# Edits to a Helical Minibinder on a Nucleotidyltransferase-Domain Protein

The site addressed here poses a mixed chemical problem. Much of it is greasy, formed by leucine, methionine and alanine side chains on the target's helices, and such a surface rewards close, nonpolar packing. Yet a glutamate and a histidine sit within the same patch, and beside it runs a loop whose backbone offers hydrogen-bonding groups. A binder must therefore bury hydrophobic side chains without leaving the polar groups unsatisfied.

The target is a polymerase nucleotidyl transferase domain-containing protein from an unclassified member of Candidatus Nanohaloarchaea; the sequence used may be one domain of it. The binder is a 73-residue minibinder. Structures and outcomes alike are computed: the effect of each edit is inferred from how a structure-prediction model judges the interface, and nothing is measured.

Target sequence: MPINPKKLEALHEIAVKLPEGFTWAVFGSVYSALRGIEVEPNDIDLLMKEDAADEFRKIFKPKFVETEKMELSQIDRYRINEEDVEVIYSKTEEDDQEPLVEWEEIKIEKTENGVPLLPIDQIIKAYRKIDKTDRAKELEKLE

Starting binder sequence: NLEDAKLTKEDVRLFTKNFPKLMPAYLKVKEELEENGAESLSDEEIKDFMRENLPGYSEAEILIIFKLYLMSQ

Predicted starting complex, target first:
């Protein structure tokens, strides 16, 4: 695993500041690295529901940089402990668009016992929704 | 040696499962080693320090913490 320990330290700092039972998960190259793929993350990507992302923004308000709109999601960007952190969430506003993550279908069993990782099939599905085919194929090799 | 400090696939699996247990231990011993001038200690001396200060941790967990420490230096 080629993750720089400073990113793990930042991830830990985030985790300890979040309230117990907070619903969040890792995404992006950090997710892949924690699944054993040889990739060096440049930033920290986190997945949340919209209400969790709103609460995260309150907790980390001084670190907030910007919000960017994407096709299926919004990204709140932060600078936390000198690491770039992206919080990715779908808006709940009325629309025909499919959410990036269907949280109601997911059972997160390992949040208290480890890094909050979504089931690999859910991450593969999310990557394919945003046309990250190479990232999806890398994860499919682990299935 | 930084290349010898790589986490194996099994190390990654154990670390990921035990993140809430291992990260605080790593940060604790890293701070203690940095404050006490660990630059003169051998790898085995550093691991012995970790074994002494982390009594609830398995040898596999100690080795993961040690590798994280080396990678952080």
């Amino acid at each position: 695993m080629p993750i720089n320990p400073k990113k793990l330290e930042a991830l830990h700092e985030i985790a300890v500041k979040l309230p117990e039972g907070f619903t969040w998960a890792v995404f992006g190259s950090v997710y892949s690295a924690l699944r054993g793929i040889e990739v060096e993350p440049n930033d920290i990507d986190l997945l949340m529901k919209e209400d969790a992302a709103d609460e995260f923004r309150k907790i980390f308000k001084p670190k907030f940089v910007e919000t960017e709109k994407m096709e299926l999601s919004q990204i709140d960007r932060y600078r936390i402990n000198e690491e770039d952190v992206e919080v990715i969430y779908s808006k709940t506003e009325e629309d025909d668009q499919e959410p990036l993550v269907e949280w109601e279908e997911i059972k997160i069993e390992k949040t208290e016992n480890g890094v909050p990782l979504l089931p690999i099939d859910q991450i593969i599905k999310a990557y394919r929704k945003i046309d990250k085919t190479d990232r999806a194929k890398e994860l499919e090799k682990l299935e | 040696n930084l290349e010898d400090a790589k986490l194996t696939k099994e190390d990654v699996r154990l670390f990921t499962k035990n993140f809430p247990k291992l990260m605080p231990a790593y940060l604790k011993v890293k701070e203690e080693l940095e404050e006490n001038g660990a630059e003169s200690l051998s790898d085995e001396e550093i691991k012995d320090f970790m074994r002494e200060n982390l009594p609830g941790y398995s040898e596999a967990e100690i080795l993961i913490i040690f590798k994280l420490y080396l990678m952080s230096q």

In the starting template, the binder's first helix does most of the work. Binder F15 packs on target M1, L8 and L34, while binder F19 packs on target L11, H12, G114 and V115. Binder T16 and K17 form backbone hydrogen bonds with target V115 and G114, and binder P20 packs on N113 and G114 of the same loop. Further along, binder M23 lies against target L8, E9 and H12, and binder Y26 and K30 both engage target E9, by a hydrogen bond and a salt bridge respectively. At the edges, binder L7 meets target M1, and binder M71 and S72 rest on target P5.

### 1. L7M + Y26S

The first candidate combines L7M, in the loop before the first helix, with Y26S, within that helix. The binder is predicted to be much looser than the template. Binder L7 packs on target M1 and shares a backbone hydrogen bond with it; Y26 packs on target E9 and hydrogen-bonds to it. The variant is not placed confidently, so its new contacts cannot be read. Serine is far smaller than tyrosine, and lost packing on E9 may contribute, but the pair does not separate the two edits.

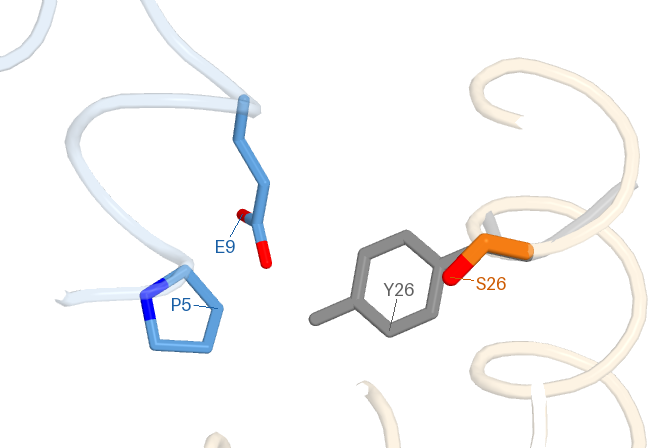
Close-up of Y26S near target P5 and E9, with the old side chain gray, the new one orange, the target residues blue, and the variant laid onto the earlier design's pose. Dashes in these pictures mark polar contacts in a single prediction; only those that persist from model to model count as bonds in the text.

### 2. N18K + P24L

This candidate joins N18K and P24L, both on the first helix. Scored against the target, the variant shows a large predicted loss in affinity. Binder N18 makes only slight contact with target N113 and G114, and K18 settles on nothing. Binder L24 still packs on target H12, just as P24 does. These small differences do not explain so large a drop, and neither edit can be singled out.

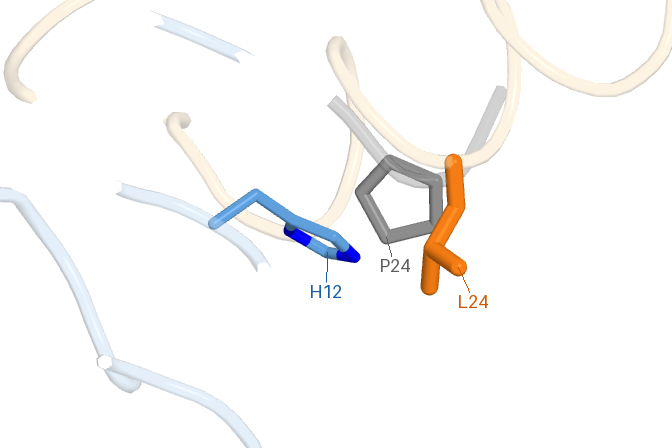
Close-up of P24L beside target H12.

### 3. L7N + S72I

Here L7N returns to the loop position, and S72I changes a residue on the third helix. Recognition of the target is predicted to be much poorer in this variant. In the template, binder L7 packs on target M1 and binder S72 packs on target P5; the variant yields no reliable placement for either new side chain. Asparagine is polar where leucine is greasy, which probably suits M1 less well, though the contribution of S72I remains unknown.

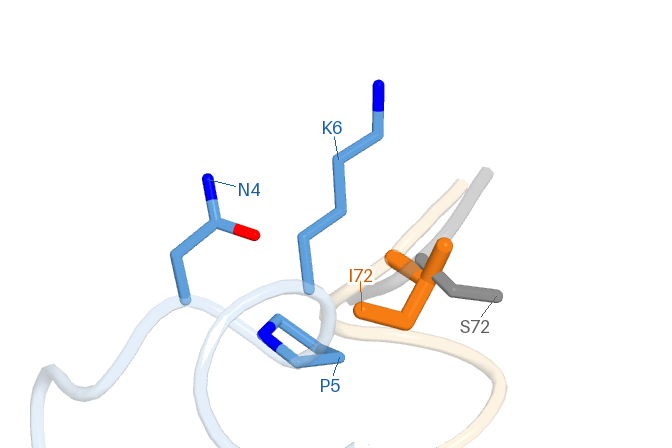
Close-up of S72I near target N4, P5 and K6, with the variant laid onto the earlier design's pose.

### 4. F19L

The candidate carries a single edit, F19L, at the centre of the first helix. It is likely a severe setback. Binder F19 packs on target L11, H12, G114 and V115, thereby touching both the helical surface and the loop. The model gives L19 no dependable position. Leucine remains hydrophobic but is smaller and not aromatic, so the likely deficit is one of size and shape rather than greasiness.

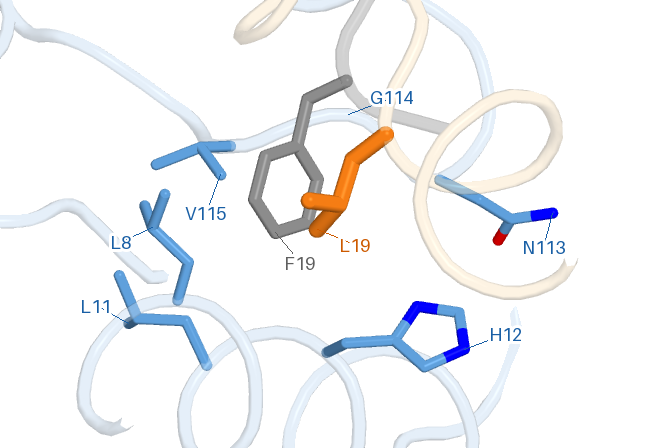
Close-up of F19L among target L8, L11, H12, N113, G114 and V115.

### 5. K9R

K9R exchanges one positively charged side chain for another near the start of the first helix. The binder is predicted to be on par with the template. Binder K9 only grazes target G36, and R9 has no lasting contact there. Elsewhere, binder T16 gains packing on target L34. With charge conserved and little contact at stake, a neutral result is plausible. The template is unchanged.

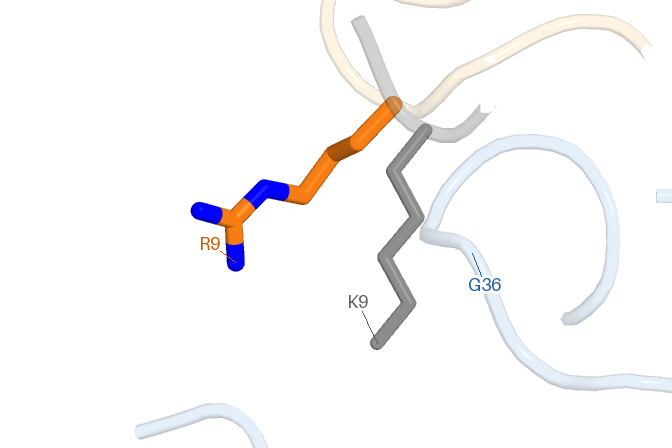
Close-up of K9R near target G36.

### 6. F15L + F19Y

Two aromatic positions on the first helix change together: F15L and F19Y. Scored against the target, the variant shows about the same predicted affinity as the template. Binder L15 keeps only a light touch on target L8, giving up the packing of F15 on M1, L8 and L34. Binder Y19 packs on target L8, H12 and V115, and its side chain hydrogen-bonds to the backbone of L8. That new polar contact may offset some of the lost packing, but the pair cannot show how each edit fares alone.

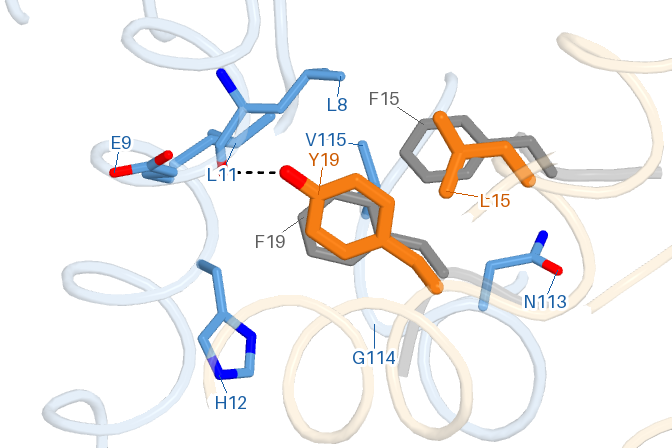
Close-up of F15L and F19Y among target L8, E9, L11, H12, N113, G114 and V115.

### 7. K30L

K30L replaces a charged residue near the end of the first helix with a greasy one. Recognition of the target is predicted to be poorer. Binder K30 forms a salt bridge with target E9, whereas L30 scarcely reaches it; binder F15 also loses its packing on target L34. Leucine cannot pair with the negative charge of E9, which is the likely reason for the decline.

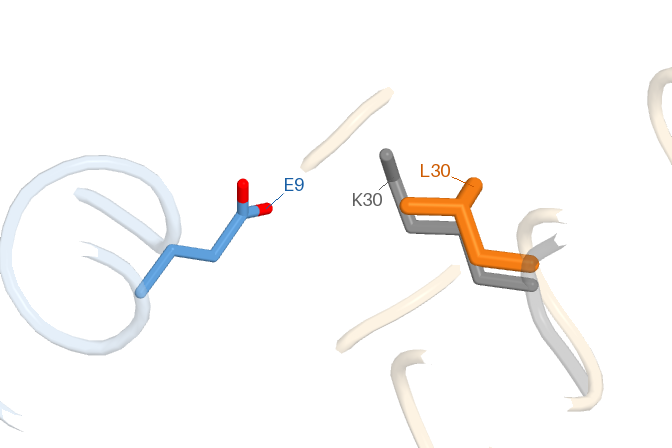
Close-up of K30L beside target E9.

### 8. M23F

M23F places an aromatic ring in the middle of the first helix. The edit is likely a severe setback. Binder M23 packs on target L8, E9 and H12, but F23 receives no trustworthy placement. Both side chains are hydrophobic, so greasiness alone does not decide the matter; the rigid ring may fit less readily than flexible methionine, although no contacts are available to confirm this.

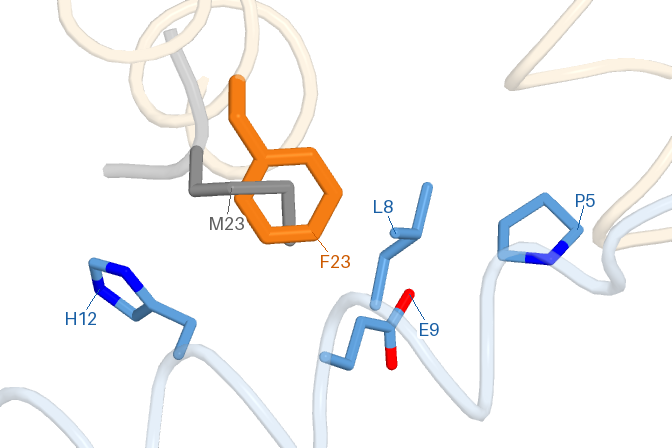
Close-up of M23F among target P5, L8, E9 and H12.

### 9. F19V

F19V returns to the central aromatic position with a still smaller side chain. The binder is predicted to be much looser than the template. The packing of binder F19 on target L11, H12, G114 and V115 has no confidently modelled replacement. As with F19L, a hydrophobic side chain without the bulk of a ring seems insufficient here.

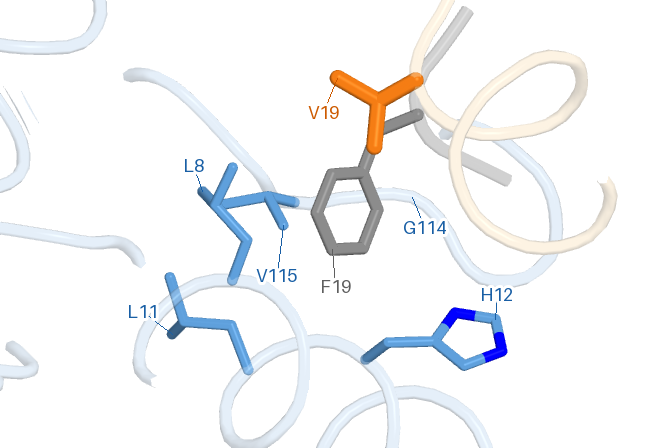
Close-up of F19V among target L8, L11, H12, G114 and V115.

### 10. K17N

K17N exchanges a long, charged side chain for a short, neutral one facing the target's loop. Scored against the target, the variant shows a predicted gain in affinity, and it becomes the new template. The contacts do not explain this: the backbone hydrogen bond between binder K17 and target G114 disappears, and N17 only brushes target N113. Removing a charge that has no listed partner may help, but that remains a tentative inference.

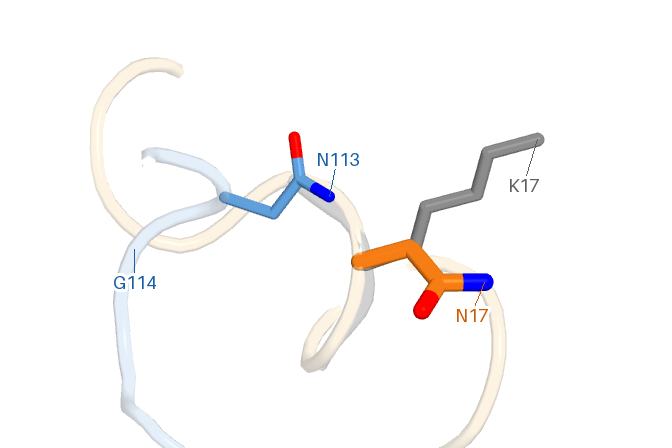
Close-up of K17N beside target N113 and G114.

### 11. F19Y

F19Y is now tried alone, on the template carrying N17. Recognition of the target is predicted to be much poorer. Binder F19 packs on target L11, H12 and V115 in this template; Y19 keeps only V115, and binder T16 loses its packing on target L117. The added hydroxyl is polar and probably sits poorly in greasy surroundings. The earlier neutral result came with F15L and with K17 still present, so the two trials are not directly comparable.

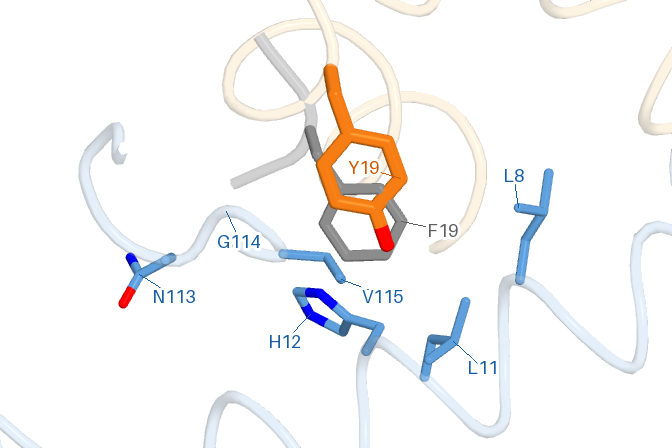
Close-up of F19Y among target L8, L11, H12, N113, G114 and V115.

### 12. F19W + M71F

This candidate pairs F19W on the first helix with M71F on the third. It is likely a severe setback, despite additional contacts. Binder W19 packs on target L8 as well as L11, H12 and V115, and F71 spreads from target P5 across P2, I3 and N4. Binder T16 again loses target L117. Tryptophan is larger than phenylalanine and may disturb its neighbours, but M71F could equally be responsible.

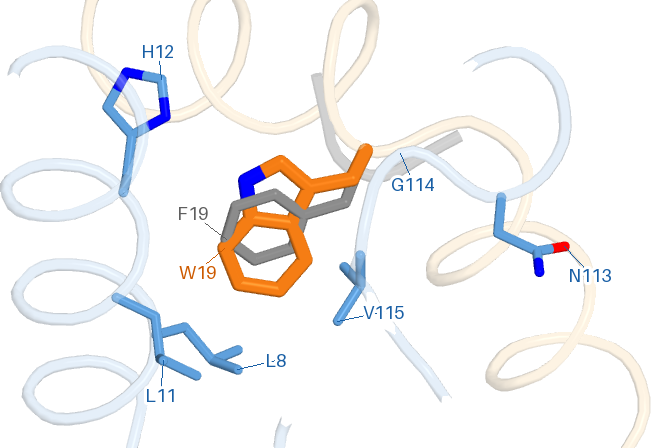
Close-up of F19W among target L8, L11, H12, N113, G114 and V115.

### 13. L7D + F15T

L7D and F15T each replace a greasy residue with a polar one. The binder is predicted to be much looser than the template. Binder D7 leaves target M1 without finding a steady partner, and T15 merely grazes target L34, where F15 packs on L8 and L34. Binder V12 and P20 also lose packing, on target L34 and N113. New contacts from binder R13, L14 and M71 do not compensate. Polar side chains plausibly suit these hydrophobic neighbours badly, though the edits are not separated.

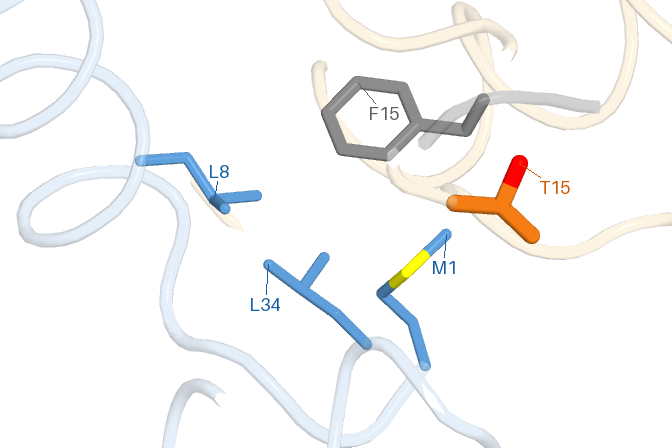
Close-up of F15T near target M1, L8 and L34.

### 14. Y26R + K30L

Y26R and K30L alter both binder residues that engage target E9. Scored against the target, the variant shows a large predicted loss in affinity. The template's hydrogen bond from Y26 and salt bridge from K30 give way to a pose too uncertain to interpret. K30L is also unfavourable alone, and its loss of charge probably contributes here; the separate effect of Y26R is unresolved.

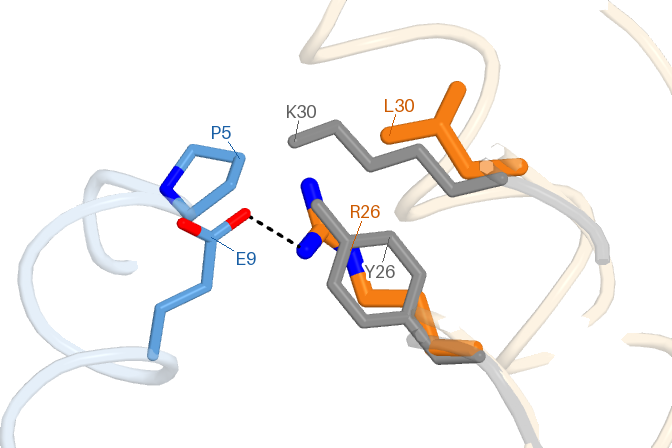
Close-up of Y26R and K30L near target P5 and E9.

### 15. F15L + P20F

F15L reappears, now joined by P20F one helical turn further along. Recognition of the target is predicted to be better, and the candidate becomes the template. Binder L15 again touches only target L8, lightly. Binder F20, however, packs on target H12, A15, N113 and G114, and shares a backbone hydrogen bond with N113. Binder N17 now forms backbone hydrogen bonds with target T111 and G114. The larger aromatic surface of F20 is a likely contributor, but the pair leaves the credit shared.

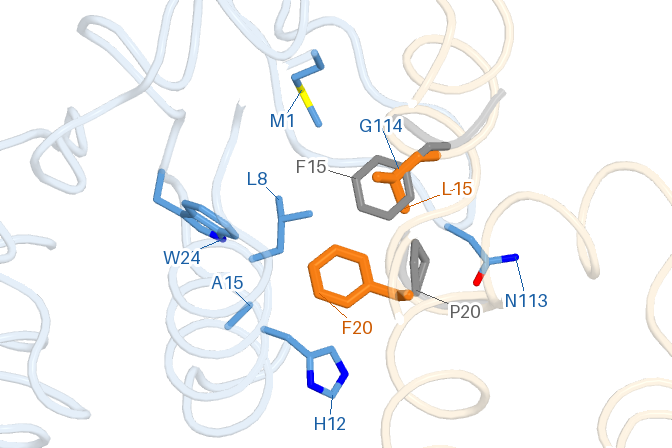
Close-up of F15L and P20F among target M1, L8, H12, A15, W24, N113 and G114.

### 16. K21Y + M71L

K21Y alters the first helix and M71L the third. Together they are likely a wash. Binder Y21 packs on target N113 as K21 does, and L71 packs on target P5 as M71 does. Preserved contacts fit the neutral result, although opposing effects could also cancel. The template is retained.

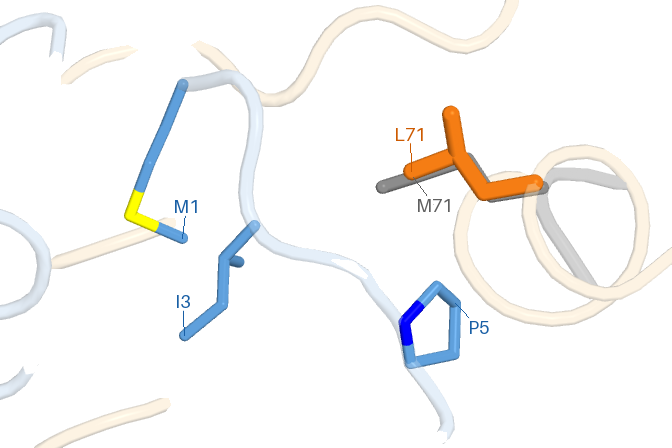
Close-up of M71L near target M1, I3 and P5.

## The final design and what the site favors

The overall best is the template from candidate 15, which carries K17N, F15L and P20F and is predicted to be far better than the starting design.

Final binder sequence: NLEDAKLTKEDVRLLTNNFFKLMPAYLKVKEELEENGAESLSDEEIKDFMRENLPGYSEAEILIIFKLYLMSQ

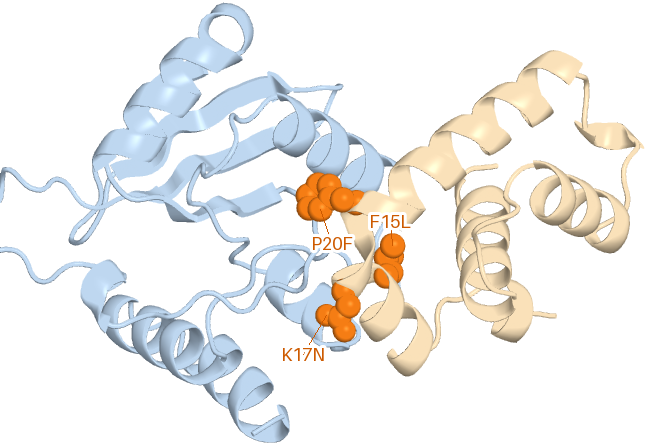
The whole final complex, with the target pale blue, the binder pale orange, and the side chains that differ from the start shown as orange spheres.

The predictions favor a first helix that joins the target's greasy helical surface to its loop. Binder position 19 is the most thoroughly tested: phenylalanine is preferred to leucine, valine or, in the N17 template, tyrosine. Tryptophan fails only alongside M71F, so its own effect is open. Methionine is favored over phenylalanine at position 23. Position 15 is more permissive, since leucine appears in both a neutral and an improved pair, whereas threonine is tried only in a poor one.

Facing the loop, asparagine is favored over lysine at position 17, and phenylalanine at position 20 is promising, though tested only with F15L. Near target E9, a positive charge at position 30 is worth keeping; tyrosine at 26 also appears useful, but its replacements were never tested alone. At position 7, methionine, asparagine and aspartate all occur in poor pairs, so retaining leucine is the cautious choice. Positions 9, 21 and 71 tolerate at least some substitution.

What the predictions advise against is shrinking the central aromatic residue or removing the charge opposite E9. They also caution that more contacts need not mean a better binder, as the tryptophan candidate shows.